# Mutational analysis of a minibinder against DNA primase

The target is DNA primase.

Target sequence: MQEVSPQILADEQPQMIEVTLSEFDELVLDKKALDRLIENPDFNRIIIGKYFALESDRLVGLIKSTNTAAIRDRATIVEKLAGIGYMEAFLRQLGTSLTGIDNPEQRLELLRQIDEFNKQEIETVEGV

Starting binder sequence: SNDNLARVLEELAEDEEPGSAAAELLRTFAEKARRRSDKRELAREFIRSAFRLLRNGRITFGQFVRLVIEFLRALRQ

Predicted complex (target, then binder):
Amino acid sequence: MQEVSPQILADEQPQMIEVTLSEFDELVLDKKALDRLIENPDFNRIIIGKYFALESDRLVGLIKSTNTAAIRDRATIVEKLAGIGYMEAFLRQLGTSLTGIDNPEQRLELLRQIDEFNKQEIETVEGV
Amino acid sequence: SNDNLARVLEELAEDEEPGSAAAELLRTFAEKARRRSDKRELAREFIRSAFRLLRNGRITFGQFVRLVIEFLRALRQ
């Protein structure tokens, strides 16, 4: 629900905030899933170790090669390297952006500040 | 006043990395504050916009929390 229906008893409607708790919970689930993934030994062996590291090294070696087939295929080799880079960047960006989202202290402080604002705005609107 | 809000938001934007999503958000809302008097709607729009940036990975959760708290405090001045 993107819209909040105004009520004179707005204290019972935290939906005055367009961002719902369920939307936050989806990001918390993503953080937990990412943590499990990056700590998984199979992910570290196959994706980090082979795909990000070894395959990247192989492709860089092909770019340096004077072999005729490697020179002919250079555009494809660059595309494969860019794909590895995009995947690394996605995982890094996701982990960085969600750092702390599962910290209950920060979430509680945010909710407290929003609640205080809502109480003030209700009083201001009624006093106008 | 909403002019005071605009001034505070511009000061906050100067503390952010130039060209960052956080700086752009703050300057956008400084401009909106100069043209509008509805503080409640401004706050809703700011929180919505900041969360969109967080969901899209343009800011971090720490930045989101800080930006929302700073905005709400600026509204109270």

All structures and outcomes described here are computed predictions, plausible but not verified by measurement.

## Round 1: p.Gly62Asp

Scoring of p.Gly62Asp against the target places it level in predicted binding with the parent sequence, meaning the best design so far. Gly62, in binder helix 4, has no stable contact, whereas aspartate forms a hydrogen bond to target Gln106. Binder Arg55 also comes to rest against target Leu27. The new bond may only repay the cost of taking polar groups out of water. The mutation is not kept.

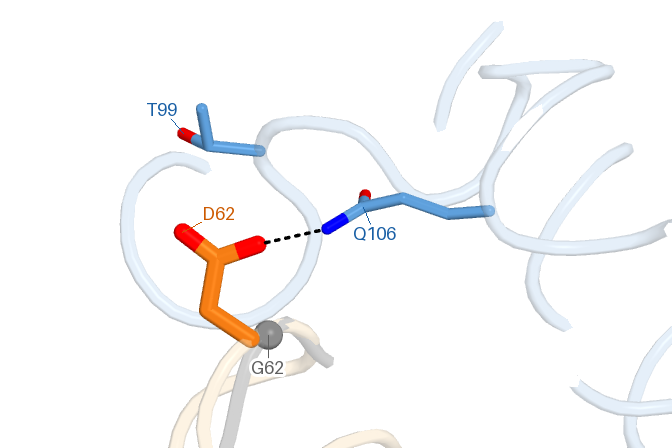
Close-up of p.Gly62Asp with target Thr99 and Gln106, with the old side chain in gray, the new one in orange and target residues in blue. Dashes in these pictures mark polar contacts in a single prediction; only those that persist from model to model count as bonds in the text.

## Round 2: p.Asn4Arg

The p.Asn4Arg variant is predicted to bind about as strongly as the parent sequence. Position 4 lies in binder helix 1, where neither asparagine nor the longer, positively charged arginine finds a lasting partner on the target. Asn4 stays.

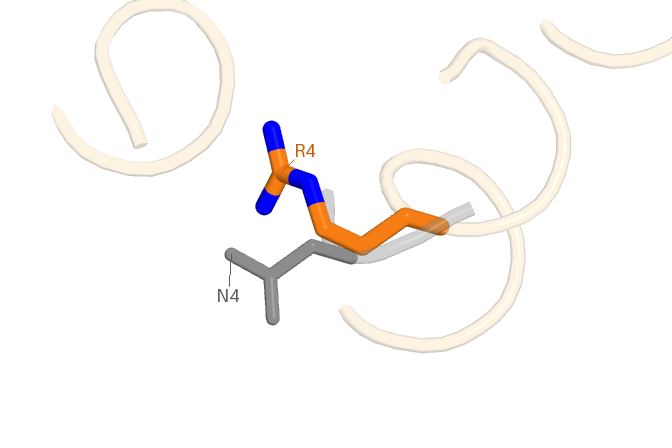
Close-up of p.Asn4Arg, with no target residue near enough to be drawn.

## Round 3: p.Phe61Tyr

Once p.Phe61Tyr is made, the modelled interaction is preserved much as in the parent sequence. In binder helix 4, either ring lies against target Phe24, Gly100, Ile101 and Gln106, and the backbone keeps its hydrogen bond to the backbone of target Ser97. The added hydroxyl gains no partner, which suggests that the shared aromatic ring does the work in this largely nonpolar patch. Phe61 is retained.

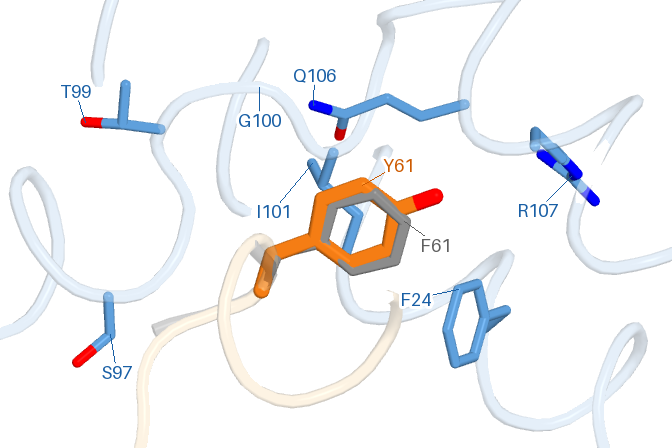
Close-up of p.Phe61Tyr among target residues including Phe24, Ser97, Gly100, Ile101 and Gln106.

## Round 4: p.Ile69Val

The prediction for p.Ile69Val places it on a par with the parent sequence. Valine is one carbon smaller than isoleucine but still reaches target Gln113 from binder helix 4, so either branched side chain appears adequate. A salt bridge also forms between binder Arg48 and target Glu23, without net benefit. Ile69 remains.

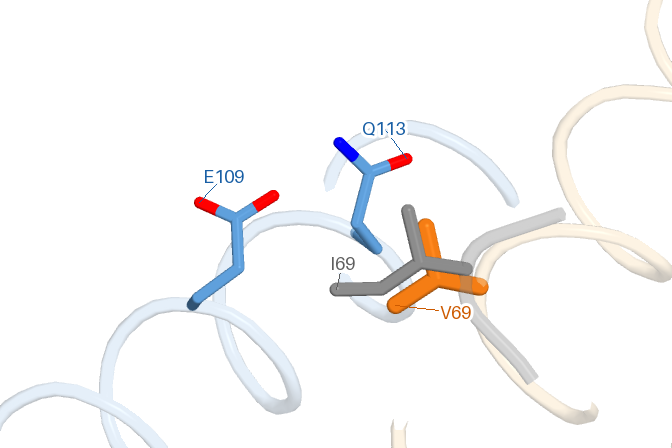
Close-up of p.Ile69Val with target Glu109 and Gln113.

## Round 5: p.Phe51Met

With p.Phe51Met, the binder is expected to hold the target about as well as the parent sequence does. Phe51, in binder helix 3, covers target Val19, Glu23, Phe24 and Leu27, while methionine meets only Phe24. Meanwhile, the backbones of binder Gly57 and Ile59 gain hydrogen bonds to target Ser97. These bonds, together with the nonpolar character of methionine, may offset the reduced coverage. The mutation is not carried forward.

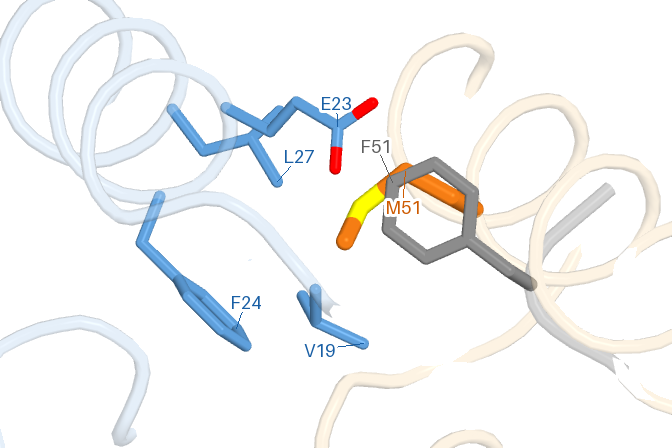
Close-up of p.Phe51Met with target Val19, Glu23, Phe24 and Leu27.

## Round 6: p.Ala43Gly and p.Arg48Lys

Making p.Ala43Gly and p.Arg48Lys together leaves the predicted interaction about as strong as in the parent sequence. Both sites are in binder helix 3. Without the alanine methyl group, position 43 only grazes target Phe117, and lysine keeps neither the packing nor the salt bridge that Arg48 makes with target Glu18. Binder Arg44 gains contact with target Met16. The lost contacts seem either modest in value or compensated, and neither mutation is kept.

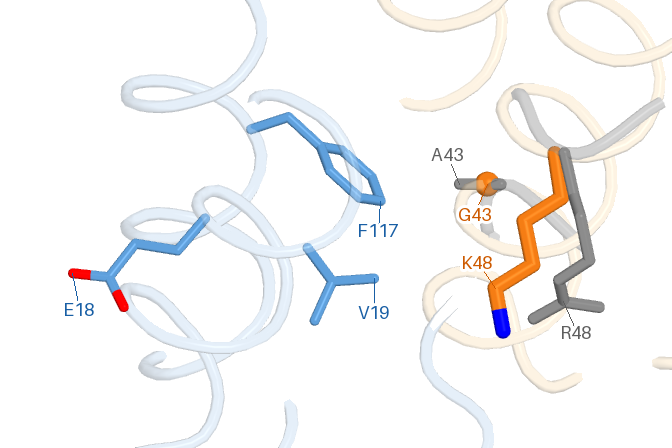
Close-up of p.Ala43Gly and p.Arg48Lys with target Glu18, Val19 and Phe117.

## Round 7: p.Leu75Ala

Scoring of p.Leu75Ala places its predicted binding above that of the parent sequence. Leu75, near the end of binder helix 4, rests on target Phe117, and the much smaller alanine preserves that contact. Neighbouring binder Arg76 now also lies against Phe117, and binder Arg44 reaches target Met16. A plausible reading is that removing bulk lets the helix fit more closely around the aromatic ring. The mutation enters the parent sequence.

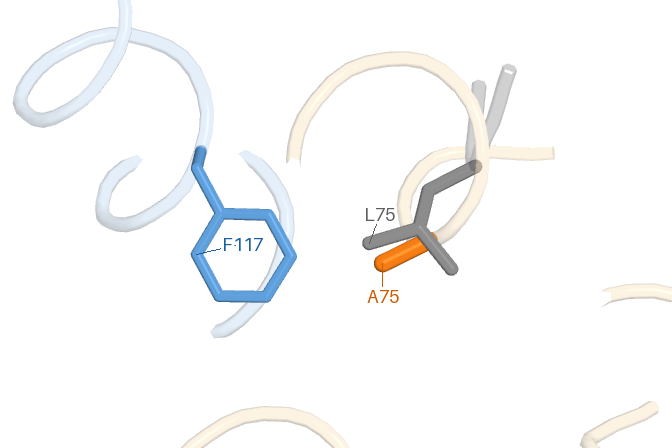
Close-up of p.Leu75Ala with target Phe117.

## Round 8: p.Phe51His

The p.Phe51His variant is computed to bind more weakly than the parent sequence. Binder Phe51 here contacts target Glu23, Phe24 and Leu27, whereas histidine keeps Glu23 and loses both hydrophobic partners. Since methionine is tolerated in round 5, the site appears to need a nonpolar side chain more than it needs a ring. Phe51 stays.

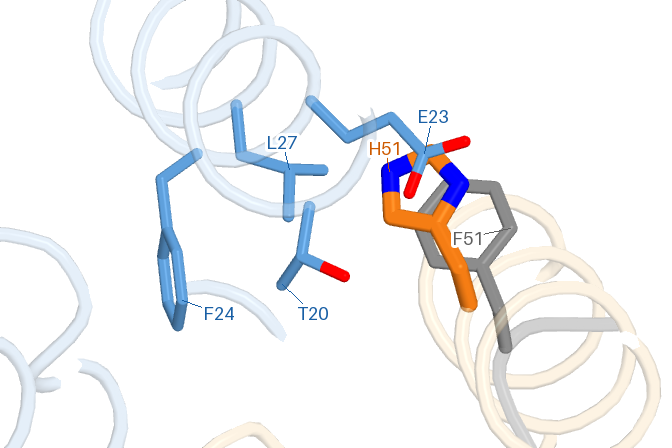
Close-up of p.Phe51His with target Thr20, Glu23, Phe24 and Leu27.

## Round 9: p.Ile69Leu and p.Leu72Ala

Once p.Ile69Leu and p.Leu72Ala are made, the modelled interaction is undermined relative to the parent sequence. In binder helix 4, position 69 touches target Gln113 with either side chain. Binder Leu72 spans target Gln113, Ile114 and Phe117, but alanine reaches only Phe117, and binder Arg76 loses its hold on that ring. Reduced packing at position 72 is the likelier cause, although neither mutation is tested alone. Both are discarded.

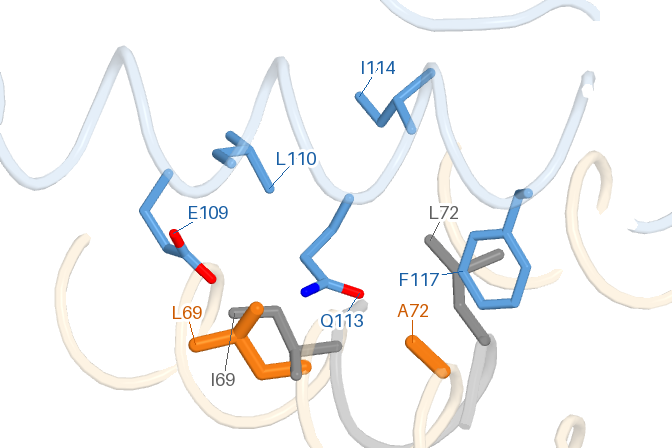
Close-up of p.Ile69Leu and p.Leu72Ala with target Glu109, Leu110, Gln113, Ile114 and Phe117.

## Round 10: p.Arg40Tyr

In predicted binding, p.Arg40Tyr ranks alongside the parent sequence. Arg40, in binder helix 3, only brushes target Met16 and Phe117, while tyrosine settles against target Gln13 and Phe117. An aromatic side chain is a reasonable neighbour for phenylalanine, but the added packing brings no clear advantage, and Arg40 is retained.

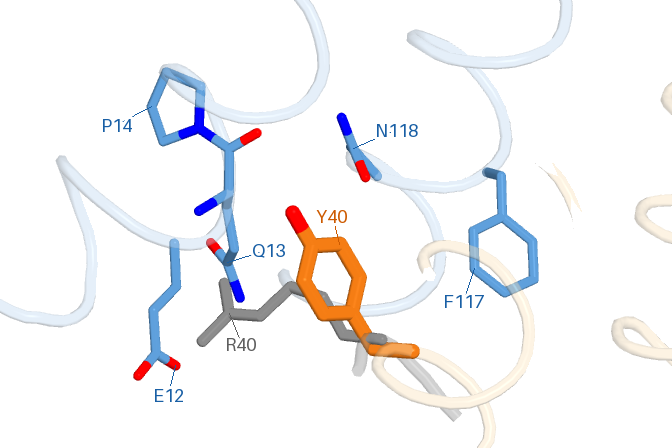
Close-up of p.Arg40Tyr with target Glu12, Gln13, Pro14, Phe117 and Asn118.

## Round 11: p.Arg48Tyr and p.Ile59Tyr

A binder carrying p.Arg48Tyr and p.Ile59Tyr has about the same predicted affinity as the parent sequence. In this background, binder position 48 has no persistent target contact as either arginine or tyrosine. Position 59, in the loop between binder helices 3 and 4, skims target Ser97 in both forms. Binder Val65 gains contact with target Leu110, but neither new ring finds a surface to cover. The pair is not kept.

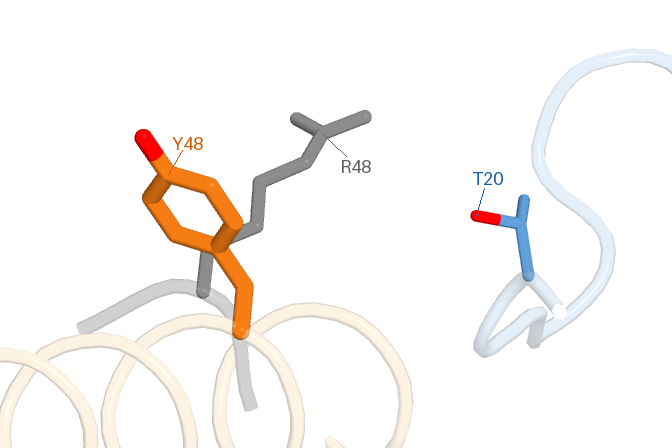
Close-up of p.Arg48Tyr with target Thr20.

## Round 12: p.Ala43Asp

With p.Ala43Asp in place, the predicted interaction is far weaker than in the parent sequence. Binder Ala43 sits against target Phe117, whereas the aspartate variant cannot be placed reliably on the target, so its contacts are unknown. Glycine is tolerated here in round 6, which suggests that the difficulty lies in pressing a larger, charged group against a hydrophobic ring. Ala43 remains.

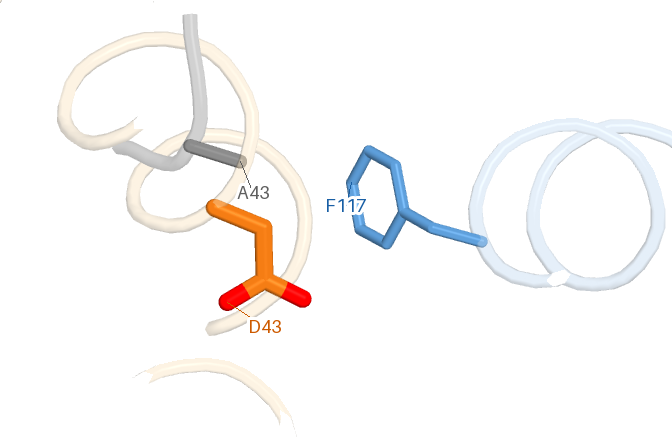
Close-up of p.Ala43Asp with target Phe117.

## Round 13: p.Arg76Ser

Scoring of p.Arg76Ser puts its expected binding level with that of the parent sequence. Arg76, at the end of binder helix 4, forms a hydrogen bond to target Gln113, lies along target Phe117 and Gln120, and makes a backbone hydrogen bond to Gln120. Serine offers only a hydrogen bond to Gln120. The contacts do not explain why this loss costs so little. Arg76 stays.

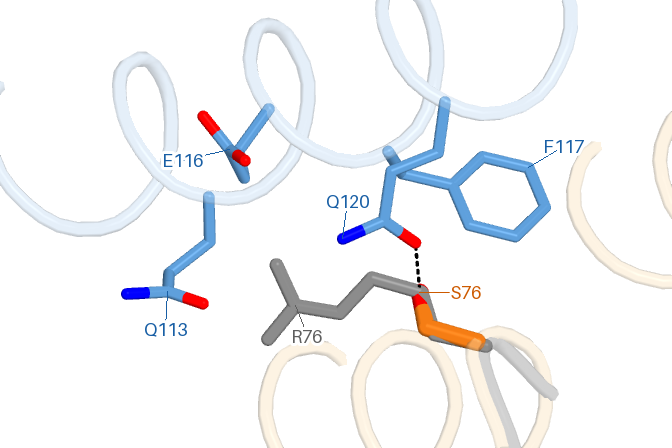
Close-up of p.Arg76Ser with target Gln113, Glu116, Phe117 and Gln120.

## Round 14: p.Gly62Asp and p.Val65Ile

The variant combining p.Gly62Asp and p.Val65Ile is predicted to bind more strongly than the parent sequence. In binder helix 4, Asp62 again supplies a hydrogen bond to target Gln106 that glycine lacks. Binder Val65 scarcely reaches Gln106, while the longer isoleucine fits against both it and target Leu110. Elsewhere, binder Leu54 gains contact with target Ser97 and Leu98, and binder Arg55 with target Leu27.

Because p.Gly62Asp alone is neutral in round 1, the added nonpolar packing of Ile65 probably contributes. However, that test uses an earlier parent and p.Val65Ile is not tested alone, so the gain may require both. Both are carried forward.

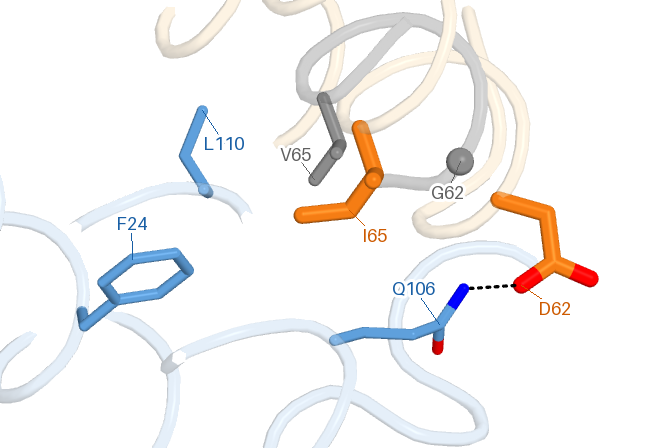
Close-up of p.Gly62Asp and p.Val65Ile with target Phe24, Gln106 and Leu110.

## Round 15: p.Gln63Glu

Once p.Gln63Glu is made, the computed interaction is weaker than in the parent sequence. Neither side chain at this site in binder helix 4 has a stable target contact. Farther away, binder Phe51 exchanges target Thr20 for Val19, and binder Arg76 loses its backbone hydrogen bond to target Gln120. A second negative charge beside binder Asp62 may be unfavourable, but the contacts give no direct explanation. Gln63 is retained.

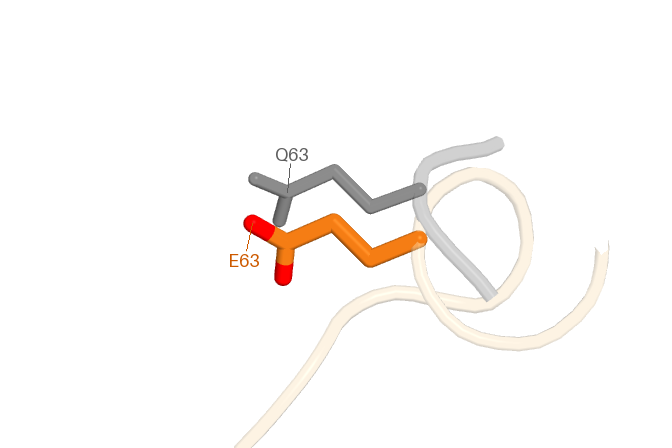
Close-up of p.Gln63Glu, with no target residue near enough to be drawn.

## Round 16: p.Leu54Asn

The prediction for p.Leu54Asn places it above the parent sequence. Leu54, in binder helix 3, lies against target Leu27, Ser97 and Leu98. Asparagine gives up both leucine contacts, stays against Ser97 and forms a hydrogen bond to its backbone.

The binder also shifts on the target. Binder Arg40 now meets target Gln15 and forms a hydrogen bond to its backbone, and binder Thr60 touches target Thr99. In exchange, binder Ile47 leaves target Ile114, binder Phe51 leaves target Thr20, and the salt bridge from binder Arg55 to target Glu23 breaks. An amide is well suited to pairing with a backbone group, although the benefit may come from the new placement as a whole. Asn54 joins the parent sequence.

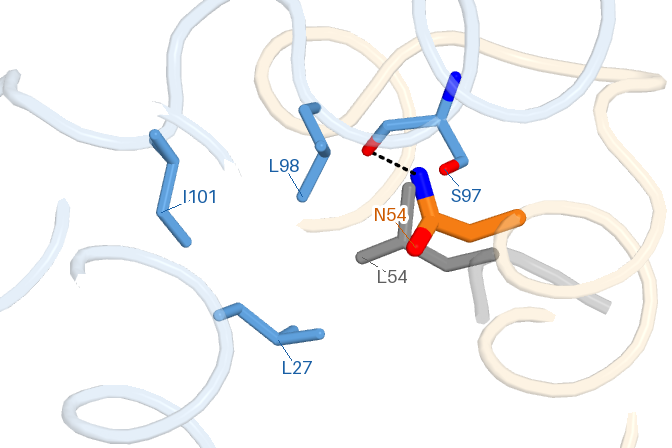
Close-up of p.Leu54Asn with target Leu27, Ser97, Leu98 and Ile101.

## Round 17: p.Asn54Gly

The p.Asn54Gly variant is predicted to bind far more weakly than the parent sequence. Glycine loses the hydrogen bond to the backbone of target Ser97 and hardly contacts that residue. Binder Arg40 releases target Gln15 and binder Phe61 loses target Gly100, although binder Arg44 gains target Met16. Glycine offers neither the packing of leucine nor the amide of asparagine, and its flexibility may also loosen helix 3. Asn54 stays.

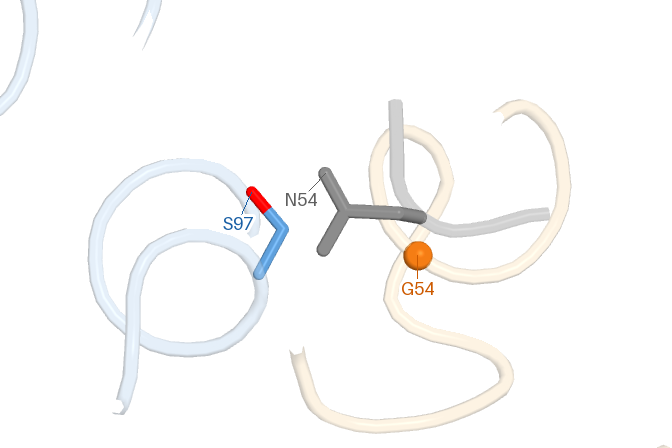
Close-up of p.Asn54Gly with target Ser97.

## Combined design: p.Leu54Asn, p.Gly62Asp, p.Val65Ile and p.Leu75Ala

The best design overall is the one from round 16, which carries these four mutations. Its predicted binding is far better than that of the starting sequence, and its interface is modelled with confidence.

Final binder sequence: SNDNLARVLEELAEDEEPGSAAAELLRTFAEKARRRSDKRELAREFIRSAFRLNRNGRITFDQFIRLVIEFLRAARQ

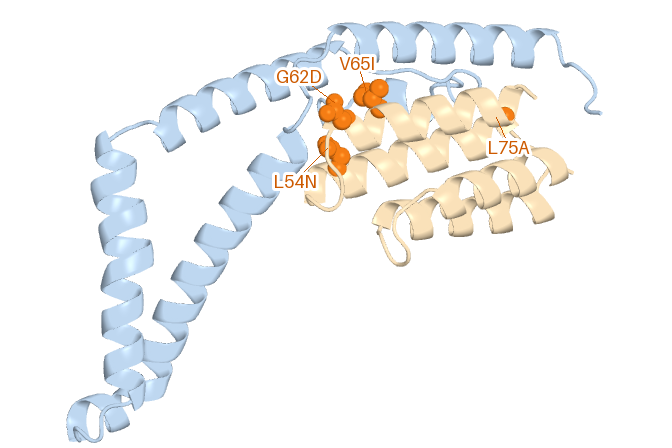
The whole final complex, with the target in pale blue, the binder in pale orange and the side chains that differ from the start as orange spheres.

## What the target wants from a binder

The predictions favour a mostly nonpolar face on binder helices 3 and 4, with side chains sized to each site. Around target Phe117, they favour small residues at binder positions 43 and 75, and probably a full leucine at 72, which also reaches target Gln113 and Ile114. Binder Ile65, Val68 and Ile69 continue this face over target Leu110, with Ile65 favoured in combination with Asp62. Binder Phe51 covers target Leu27, while binder Phe61 and Phe64 meet target Phe24. Methionine is an acceptable alternative at 51, as is tyrosine at 61.

Among polar contacts, the best supported is the hydrogen bond from binder Asn54 to the backbone of target Ser97. In the final model, the backbones of binder Phe61 and Asp62 also pair with that of target Thr99, and binder Arg73 and Arg76 form salt bridges with target Glu109 and Glu116, respectively. Binder arginines 40, 48 and 76 can be replaced without clear cost in earlier parents, so their identity appears less critical.

The predictions most strongly disfavour aspartate at binder position 43 and glycine at 54. They also argue against histidine at 51, glutamate at 63, and alanine at 72 combined with leucine at 69.